# Side-chain edits to a minibinder against dephospho-CoA kinase

The target was dephospho-CoA kinase from Micrococcales.

Target sequence: MDEQQTVRLVPSRHEEWHLRYTGMAGRLAVLLPGAHVEHIGSTAVPGLPAKDVVDVLVGVDAADVVEAAHRLRAAGLDLEGERAHHCWLSAPDRRSRDYVVHVVEHGGRPWTRRLAFRDLLRRDADARGRYLRVKEAAARESQGWDDYTQAKSPVVAELLGEA

Starting binder: MEELKEEFKEKLGLSDEEAEEALDVYERRYDDAYDPFFDDYPNSDVSDEELANFIQRNLVKVLKKHGKVSEETEEKLYEIVKEFLSR

The two are predicted to dock like this:
Amino acid sequence: MDEQQTVRLVPSRHEEWHLRYTGMAGRLAVLLPGAHVEHIGSTAVPGLPAKDVVDVLVGVDAADVVEAAHRLRAAGLDLEGERAHHCWLSAPDRRSRDYVVHVVEHGGRPWTRRLAFRDLLRRDADARGRYLRVKEAAARESQGWDDYTQAKSPVVAELLGEA
Amino acid sequence: MEELKEEFKEKLGLSDEEAEEALDVYERRYDDAYDPFFDDYPNSDVSDEELANFIQRNLVKVLKKHGKVSEETEEKLYEIVKEFLSR
């Protein structure tokens, strides 16, 4: 079930997801003093259907990404992926992901791009609708992550003014 | 990321500006593939080989744009990206 879990979107529970985010952000502030923490993903956008997983973005100095991720692992988060520039961890673990915490360089392009898209979707209902329609069509029609991601990339680029 | 830009310059013969363009493409493609921000498809099971191929498809377009595509440079590009992902 876990390895073949299709993404199931639920209606927005943004108030609940925000409270869950706030709880994790408080924990991260203790574990990683000085790190920058943001709520990202569809759960960060009011009114947007989302997978019931709270995505959290943690920004640190580039040289500290792996060390920060290891601190989170030592505190009990499940380190699922480790790259020099991007680590991600689940909580409570990868079999029951209530959270996914992403550790990246603060202020770099991935940090800035993800926040810009969140902020756009927060303020622009037409952009939300366009994104959701493309996401749903891609989920219905795609055969694997590569195909799915390729189907969504143009609308994300267009909405961010990158085309 | 500065390390990756320098490898593009040294191993593929890109200028500083061309290597910066390639780096921007790498970052965008990586972000698209590993963007849990949008509740996207599970990305934990994606191999470095699959991810490198996904990213390379757009990087090859940068090489073509600047007249630097060849069988040798495409192979070098793939190996640079795959090795960088494994760091």

All structures and binding outcomes were computed, and none was tested experimentally.

1. V46W enlarged a loop valine that rested against target W145. The variant was predicted to grip the target less firmly than the starting design. The tryptophan still met W145, but binder A33 lost that contact and binder Y30 lost its hydrogen bond to target R83. The added bulk probably displaced its neighbours.

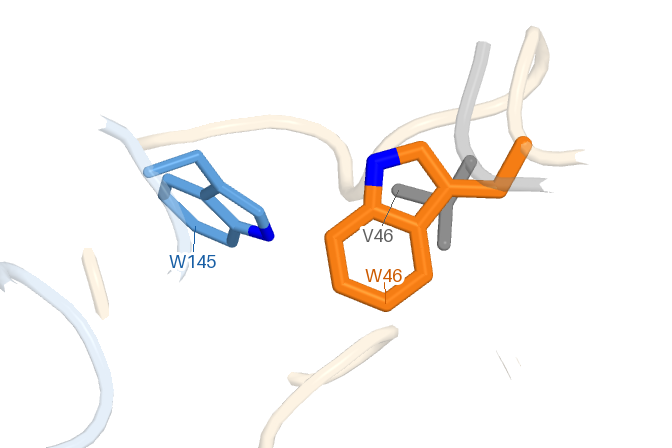
V46W beside target W145, with the old side chain gray, the new one orange and target residues blue. These views use one predicted model apiece and draw its polar contacts as dashes; the description keeps to bonds found in a majority of the models.

2. R28K+D35A+Y41F changed an arginine close to the like-charged target R109, an aspartate grazing target R114, and a tyrosine against target G144, W145 and Y148. The edits were predicted to enhance affinity, and the variant became the working design. Binder K28 lay against target R113 and E162, while binder F41 added target Q5 and V7. Reduced repulsion and broader packing may both have helped, although neither was isolated.

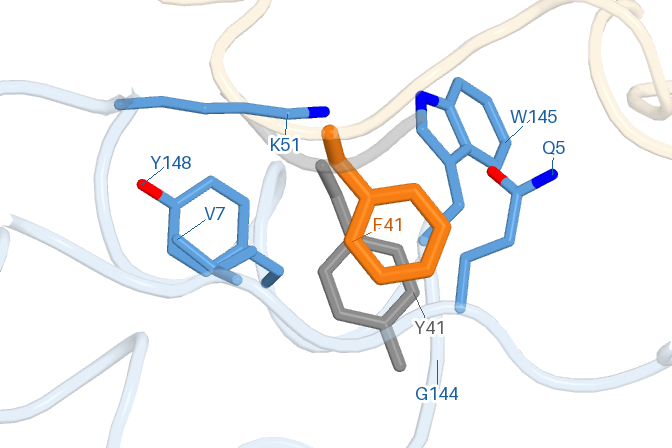
Y41F among target Q5, V7, W145 and Y148.

3. D48E lengthened a helix 3 acid paired with target R83. Bearing this edit, the binder was expected to bind less strongly than the working design. The salt bridge survived, but binder R29 lost its hydrogen bond to target Q150 and approached target R113. The local contacts did not explain the decline.

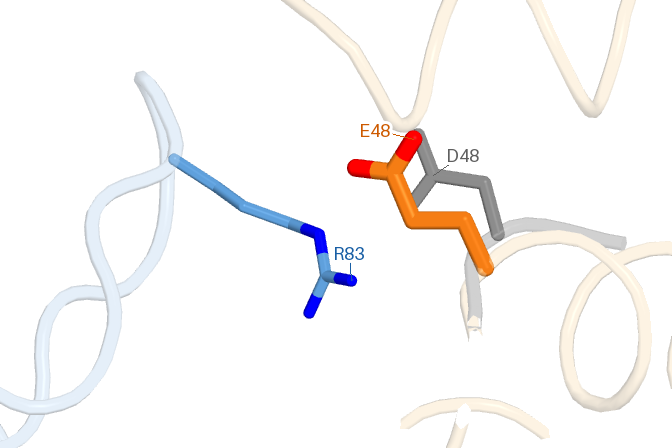
D48E beside target R83.

4. D31E+A33K+E50L altered an aspartate bridging target R113 and R114, an alanine against target W145, and a glutamate skimming the same ring. The modelled grip was far less firm. The binder shifted, and its E31 kept both salt bridges while K33 and L50 made little or no contact. Lysine may have fitted poorly into the small space beside the target tryptophan.

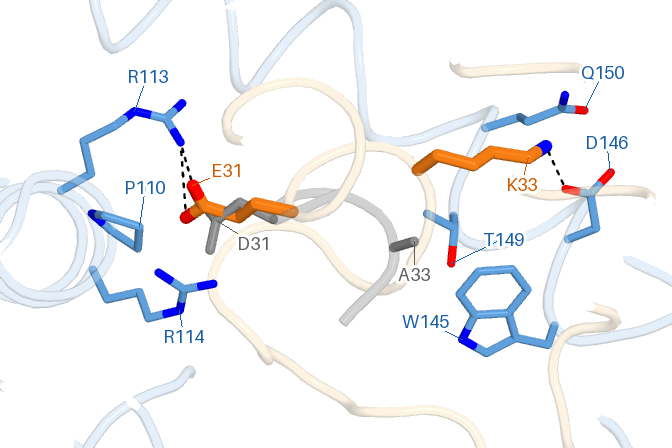
D31E and A33K with target R113, R114, W145 and D146.

5. E27P+F41Y+L51E replaced a glutamate paired with target R109 and two hydrophobic residues touching target W145. The combination was predicted to reduce affinity greatly. The binder adopted a different pose, with its Y41 at target H86 and R114 and its E51 at target R83, A84 and H85. A proline within helix 2 and a charge in place of leucine could each have disfavoured the earlier arrangement.

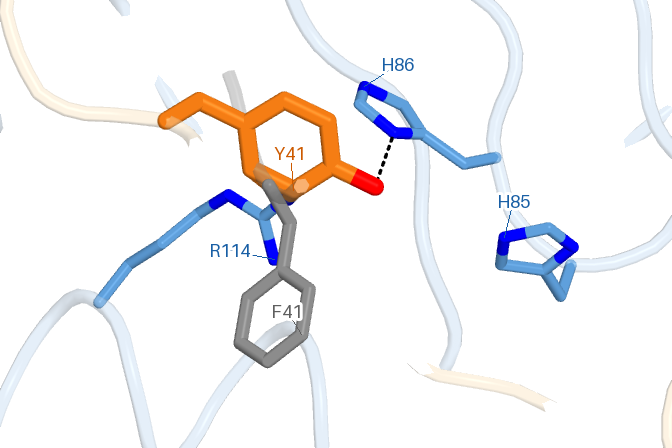
F41Y near target H85, H86 and R114, with the old binder laid onto the new pose.

6. D32E+F84Y+R87Q changed an aspartate bonded to target R113 and S153, a ring against target H85, and a terminal residue sharing a backbone hydrogen bond with target A84. With these edits, predicted binding was weaker. Binder E32 kept its partners and binder Y84 added a hydrogen bond to H85, but the terminal backbone bond disappeared. A looser chain end may have contributed.

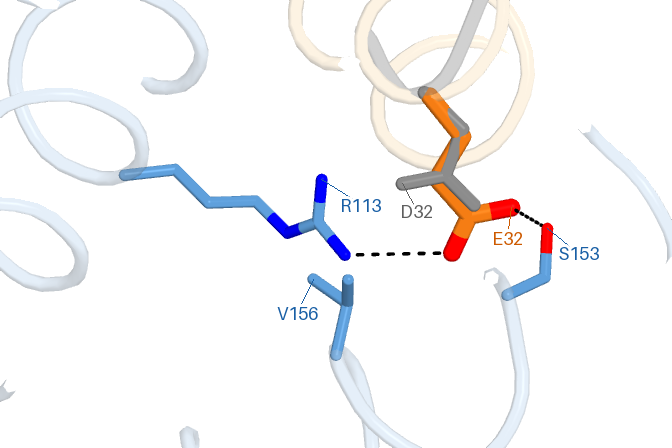
D32E with target R113, S153 and V156.

7. Y30D+R57W+R87W replaced a tyrosine hydrogen-bonded to target R83 and H86, an arginine paired with target D146, and the terminal arginine at target A84. The computed grip was far weaker. No reliable placement emerged, so new contacts could not be assigned. Altering three separate attachment points at once was probably too disruptive.

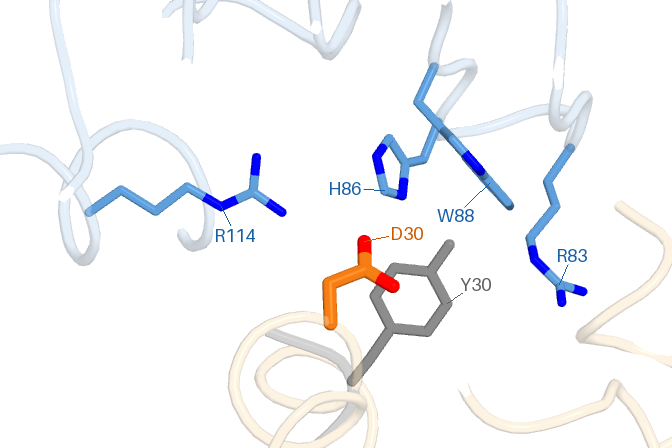
Y30D near target R83, H86, W88 and R114, with the variant laid onto the earlier design's pose.

8. D40L removed an acid that formed salt bridges with target K135 and K152 and a hydrogen bond with target Y148. The edit was predicted to roughly preserve affinity and was not retained. Leucine settled against target V7, A139 and Y148, suggesting that hydrophobic packing could offset the lost polar bonds here.

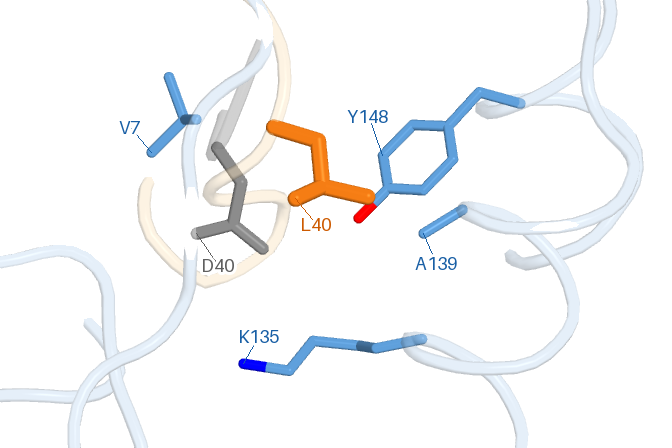
D40L with target V7, K135, A139 and Y148, with the old binder laid onto the new pose.

9. Y34W+F38S+F41W changed rings touching, respectively, target R83, H86 and W88, target K152 and V156, and the target surface around W145. So edited, the binder had about the same predicted binding strength, and the working design stood. Binder W34 lost the hydrogen bond to R83 but reached target H102, binder S38 made no lasting contact, and binder W41 kept its predecessor's partners. The larger rings may have compensated for the missing one.

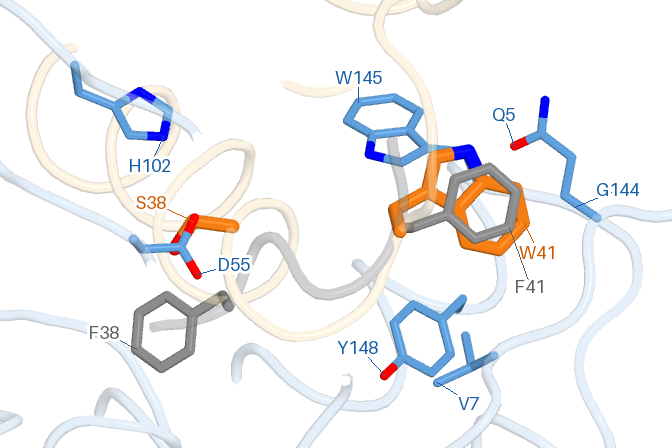
F41W and F38S with target V7, H102, W145 and Y148.

10. D32F+F38Y+F54V altered the acid bonded to target R113 and S153, the ring at target V156, and a helix 3 ring covering target W145, T149 and Q150. The variant was predicted to hold the target less firmly. Binder F32 merely rested on S153, binder Y38 met target H102, and binder V54 had no stable partner. The lost salt bridge and aromatic packing were plausible causes.

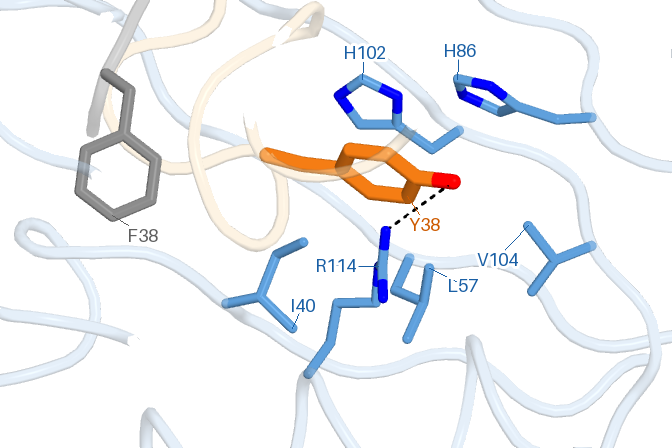
F38Y near target H86, H102 and R114, with the old binder laid onto the new pose.

11. R29Y+A35D+F41Y replaced an arginine hydrogen-bonded to target Q150 and reversed two retained edits, near target R114 and W145. Predicted affinity fell. Binder Y29 only brushed Q150, and binder Y41 lost packing with target Q5, V7 and Y148. Binder E20, D24 and E27 also lost their salt bridges to target R109, so the cost was probably spread along helix 2 and the following loop.

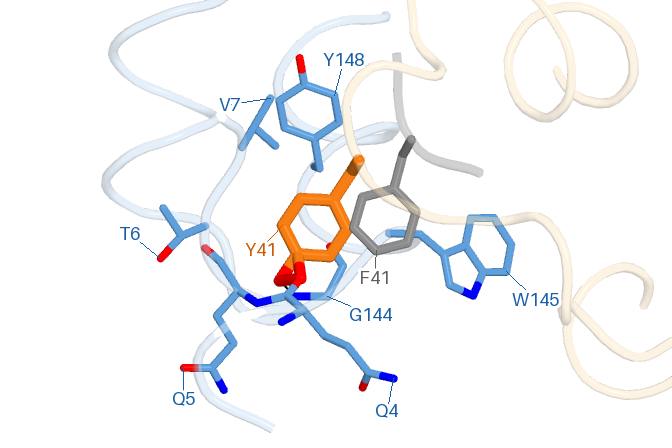
F41Y among target Q5, V7, G144, W145 and Y148.

12. E27S+E50F+L85W changed an acid paired with target R109, another at the edge of target W145, and a leucine that lay against target R83 and bonded to it through the backbone. Carrying these edits, the binder was expected to bind much less strongly. Binder F50 gained packing with target W145 and D146, but the salt bridge and backbone bond both disappeared. Those losses apparently outweighed the added surface.

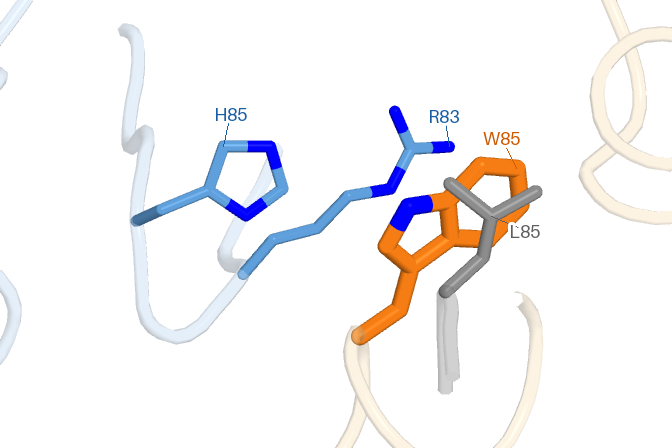
L85W beside target R83 and H85.

13. D31W+F54E+L85W replaced the acid between target R113 and R114, the ring over target W145, and the leucine at target R83. The predicted grip was far looser, and no dependable pose was found. Placing a bulky ring at a basic site and an acid on an aromatic surface probably mismatched both, although the effects could not be separated.

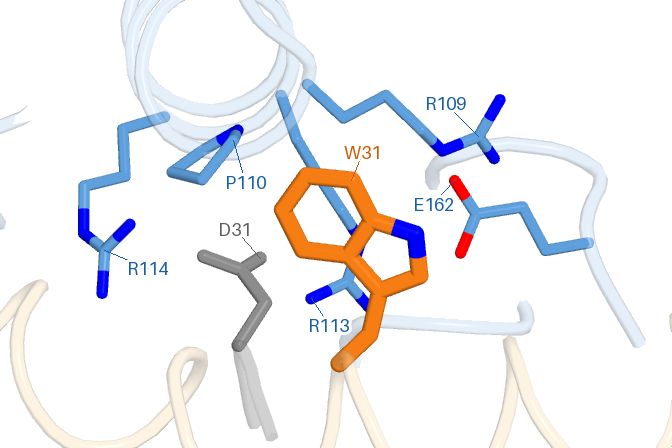
D31W with target R109, P110, R113, R114 and E162.

14. P36A removed a helix 2 proline that touched target I40, D55 and R114. This single edit was predicted to enhance affinity and was carried into the working design. Binder A36 lay against target Y148 and T149, binder F37 gained target W145, and binder F38 gained target W88 and a backbone hydrogen bond to target K51. Alanine restores the backbone amide hydrogen and lifts proline's ring constraint, which probably let this segment seat its aromatic residues better.

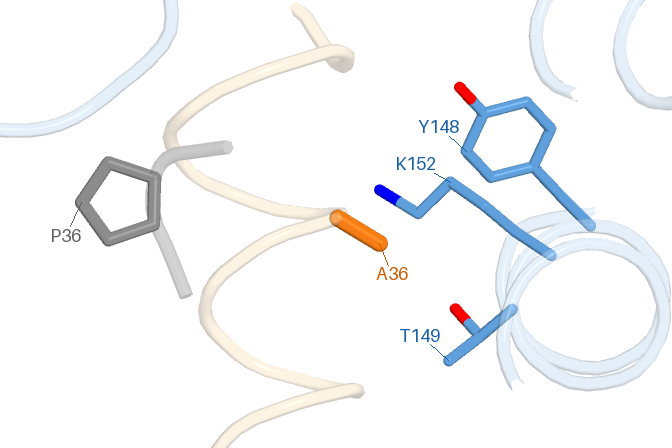
P36A near target Y148, T149 and K152, with the old binder laid onto the new pose.

15. D32Y+P42L+N43P changed the acid bonded to target R113 and S153 and two loop residues in slight contact with target R97. With these edits, computed binding was much weaker than in the new working design. Binder Y32 met target V156, A157 and L160, while the loop residues met target R97 and W88. Losing the salt bridge may have been costly, as may moving the loop proline.

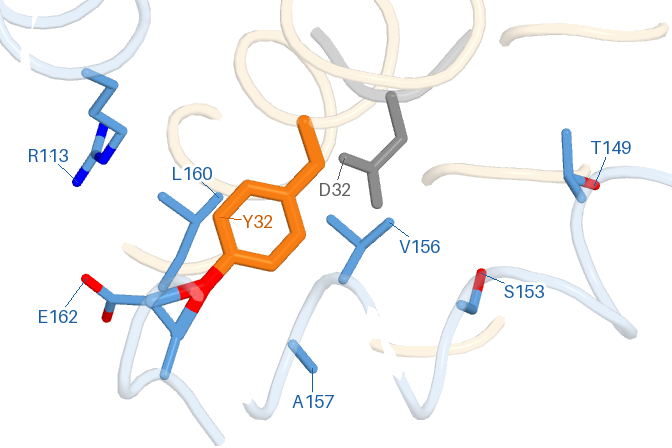
D32Y among target R113, S153, V156, A157 and L160.

16. F38L+L51I+S86A altered the ring now seated on target W88, V100 and H102, along with two residues grazing target R83. The variant was predicted to grip far less firmly. Binder L38 lost V100 and the backbone bond to target K51, while binder I51 met target W145. Leucine possibly underfilled the site that the phenylalanine occupied after P36A; serine had been tolerated only before that change, alongside two new tryptophans.

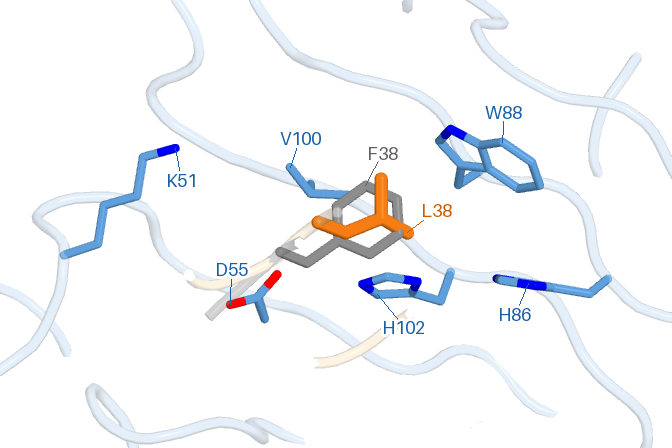
F38L with target K51, W88, V100 and H102.

17. E20D+K28A+F54E changed an acid paired with target R109, a lysine against target R113 and E162, and the ring on target W145, D146 and T149. The set was predicted to reduce affinity sharply. Binder D20 and A28 scarcely reached the target, and binder E54 hydrogen-bonded to target Q150 but sat near the like-charged D146. Shorter reach, lost packing and repulsion could all have contributed.

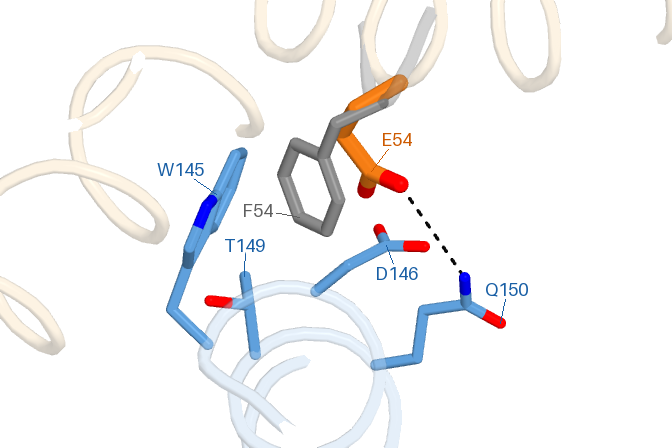
F54E beside target W145, D146, T149 and Q150.

18. F37L+F38L+E50Y replaced the ring on target W145, the ring on target W88, V100 and H102, and the glutamate bordering W145. Bearing these edits, the binder was expected to bind far less strongly. Both leucines lost their backbone bonds to target K51, and binder L38 left W88 and V100. Binder Y50 gained target W145 and D146, apparently without making up for the two phenylalanines.

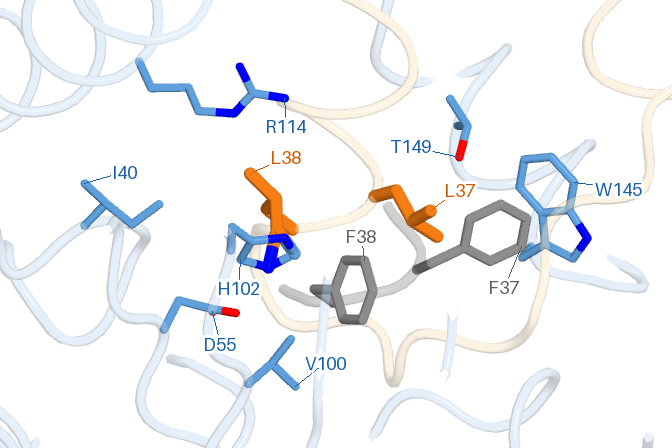
F37L and F38L with target V100, H102, R114 and W145.

The best design overall was variant 14, which carried R28K+D35A+P36A+Y41F and was predicted to bind far better than the starting design.

Final binder: MEELKEEFKEKLGLSDEEAEEALDVYEKRYDDAYAAFFDDFPNSDVSDEELANFIQRNLVKVLKKHGKVSEETEEKLYEIVKEFLSR

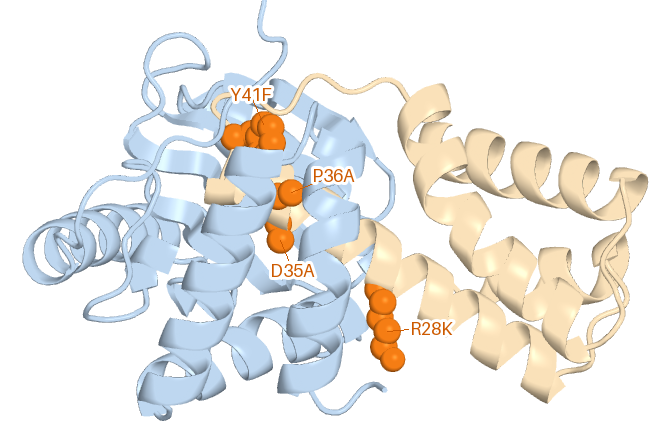
The final complex, with the target pale blue, the binder pale orange and side chains that differ from the start as orange spheres.

Overall, the predictions favoured a binder whose helix 2 presented acids to the target's arginines: binder E20, D24 and E27 to target R109, binder D31 to target R113 and R114, and binder D32 to target R113. They also favoured aromatic rings on two target surfaces, with binder Y30, Y34 and F38 around target H86, W88 and H102, and binder F37, F41 and F54 around target W145. Binder D48, L85 and R87 held target R83 and A84, while binder R57 paired with target D146. Most of these preferences were inferred from combined edits.

The clearest preference, isolated by a single edit, was for alanine over proline at binder position 36. Lysine at 28, alanine at 35 and phenylalanine at 41 were favoured as a group, and position 40 accepted either aspartate or leucine. The predictions argued against tryptophan at 46 and glutamate at 48, and against combinations that replaced binder D32 or F54, put proline at 27, or reduced F38 to leucine. Added rings at position 50 did not rescue variants that gave up established contacts elsewhere.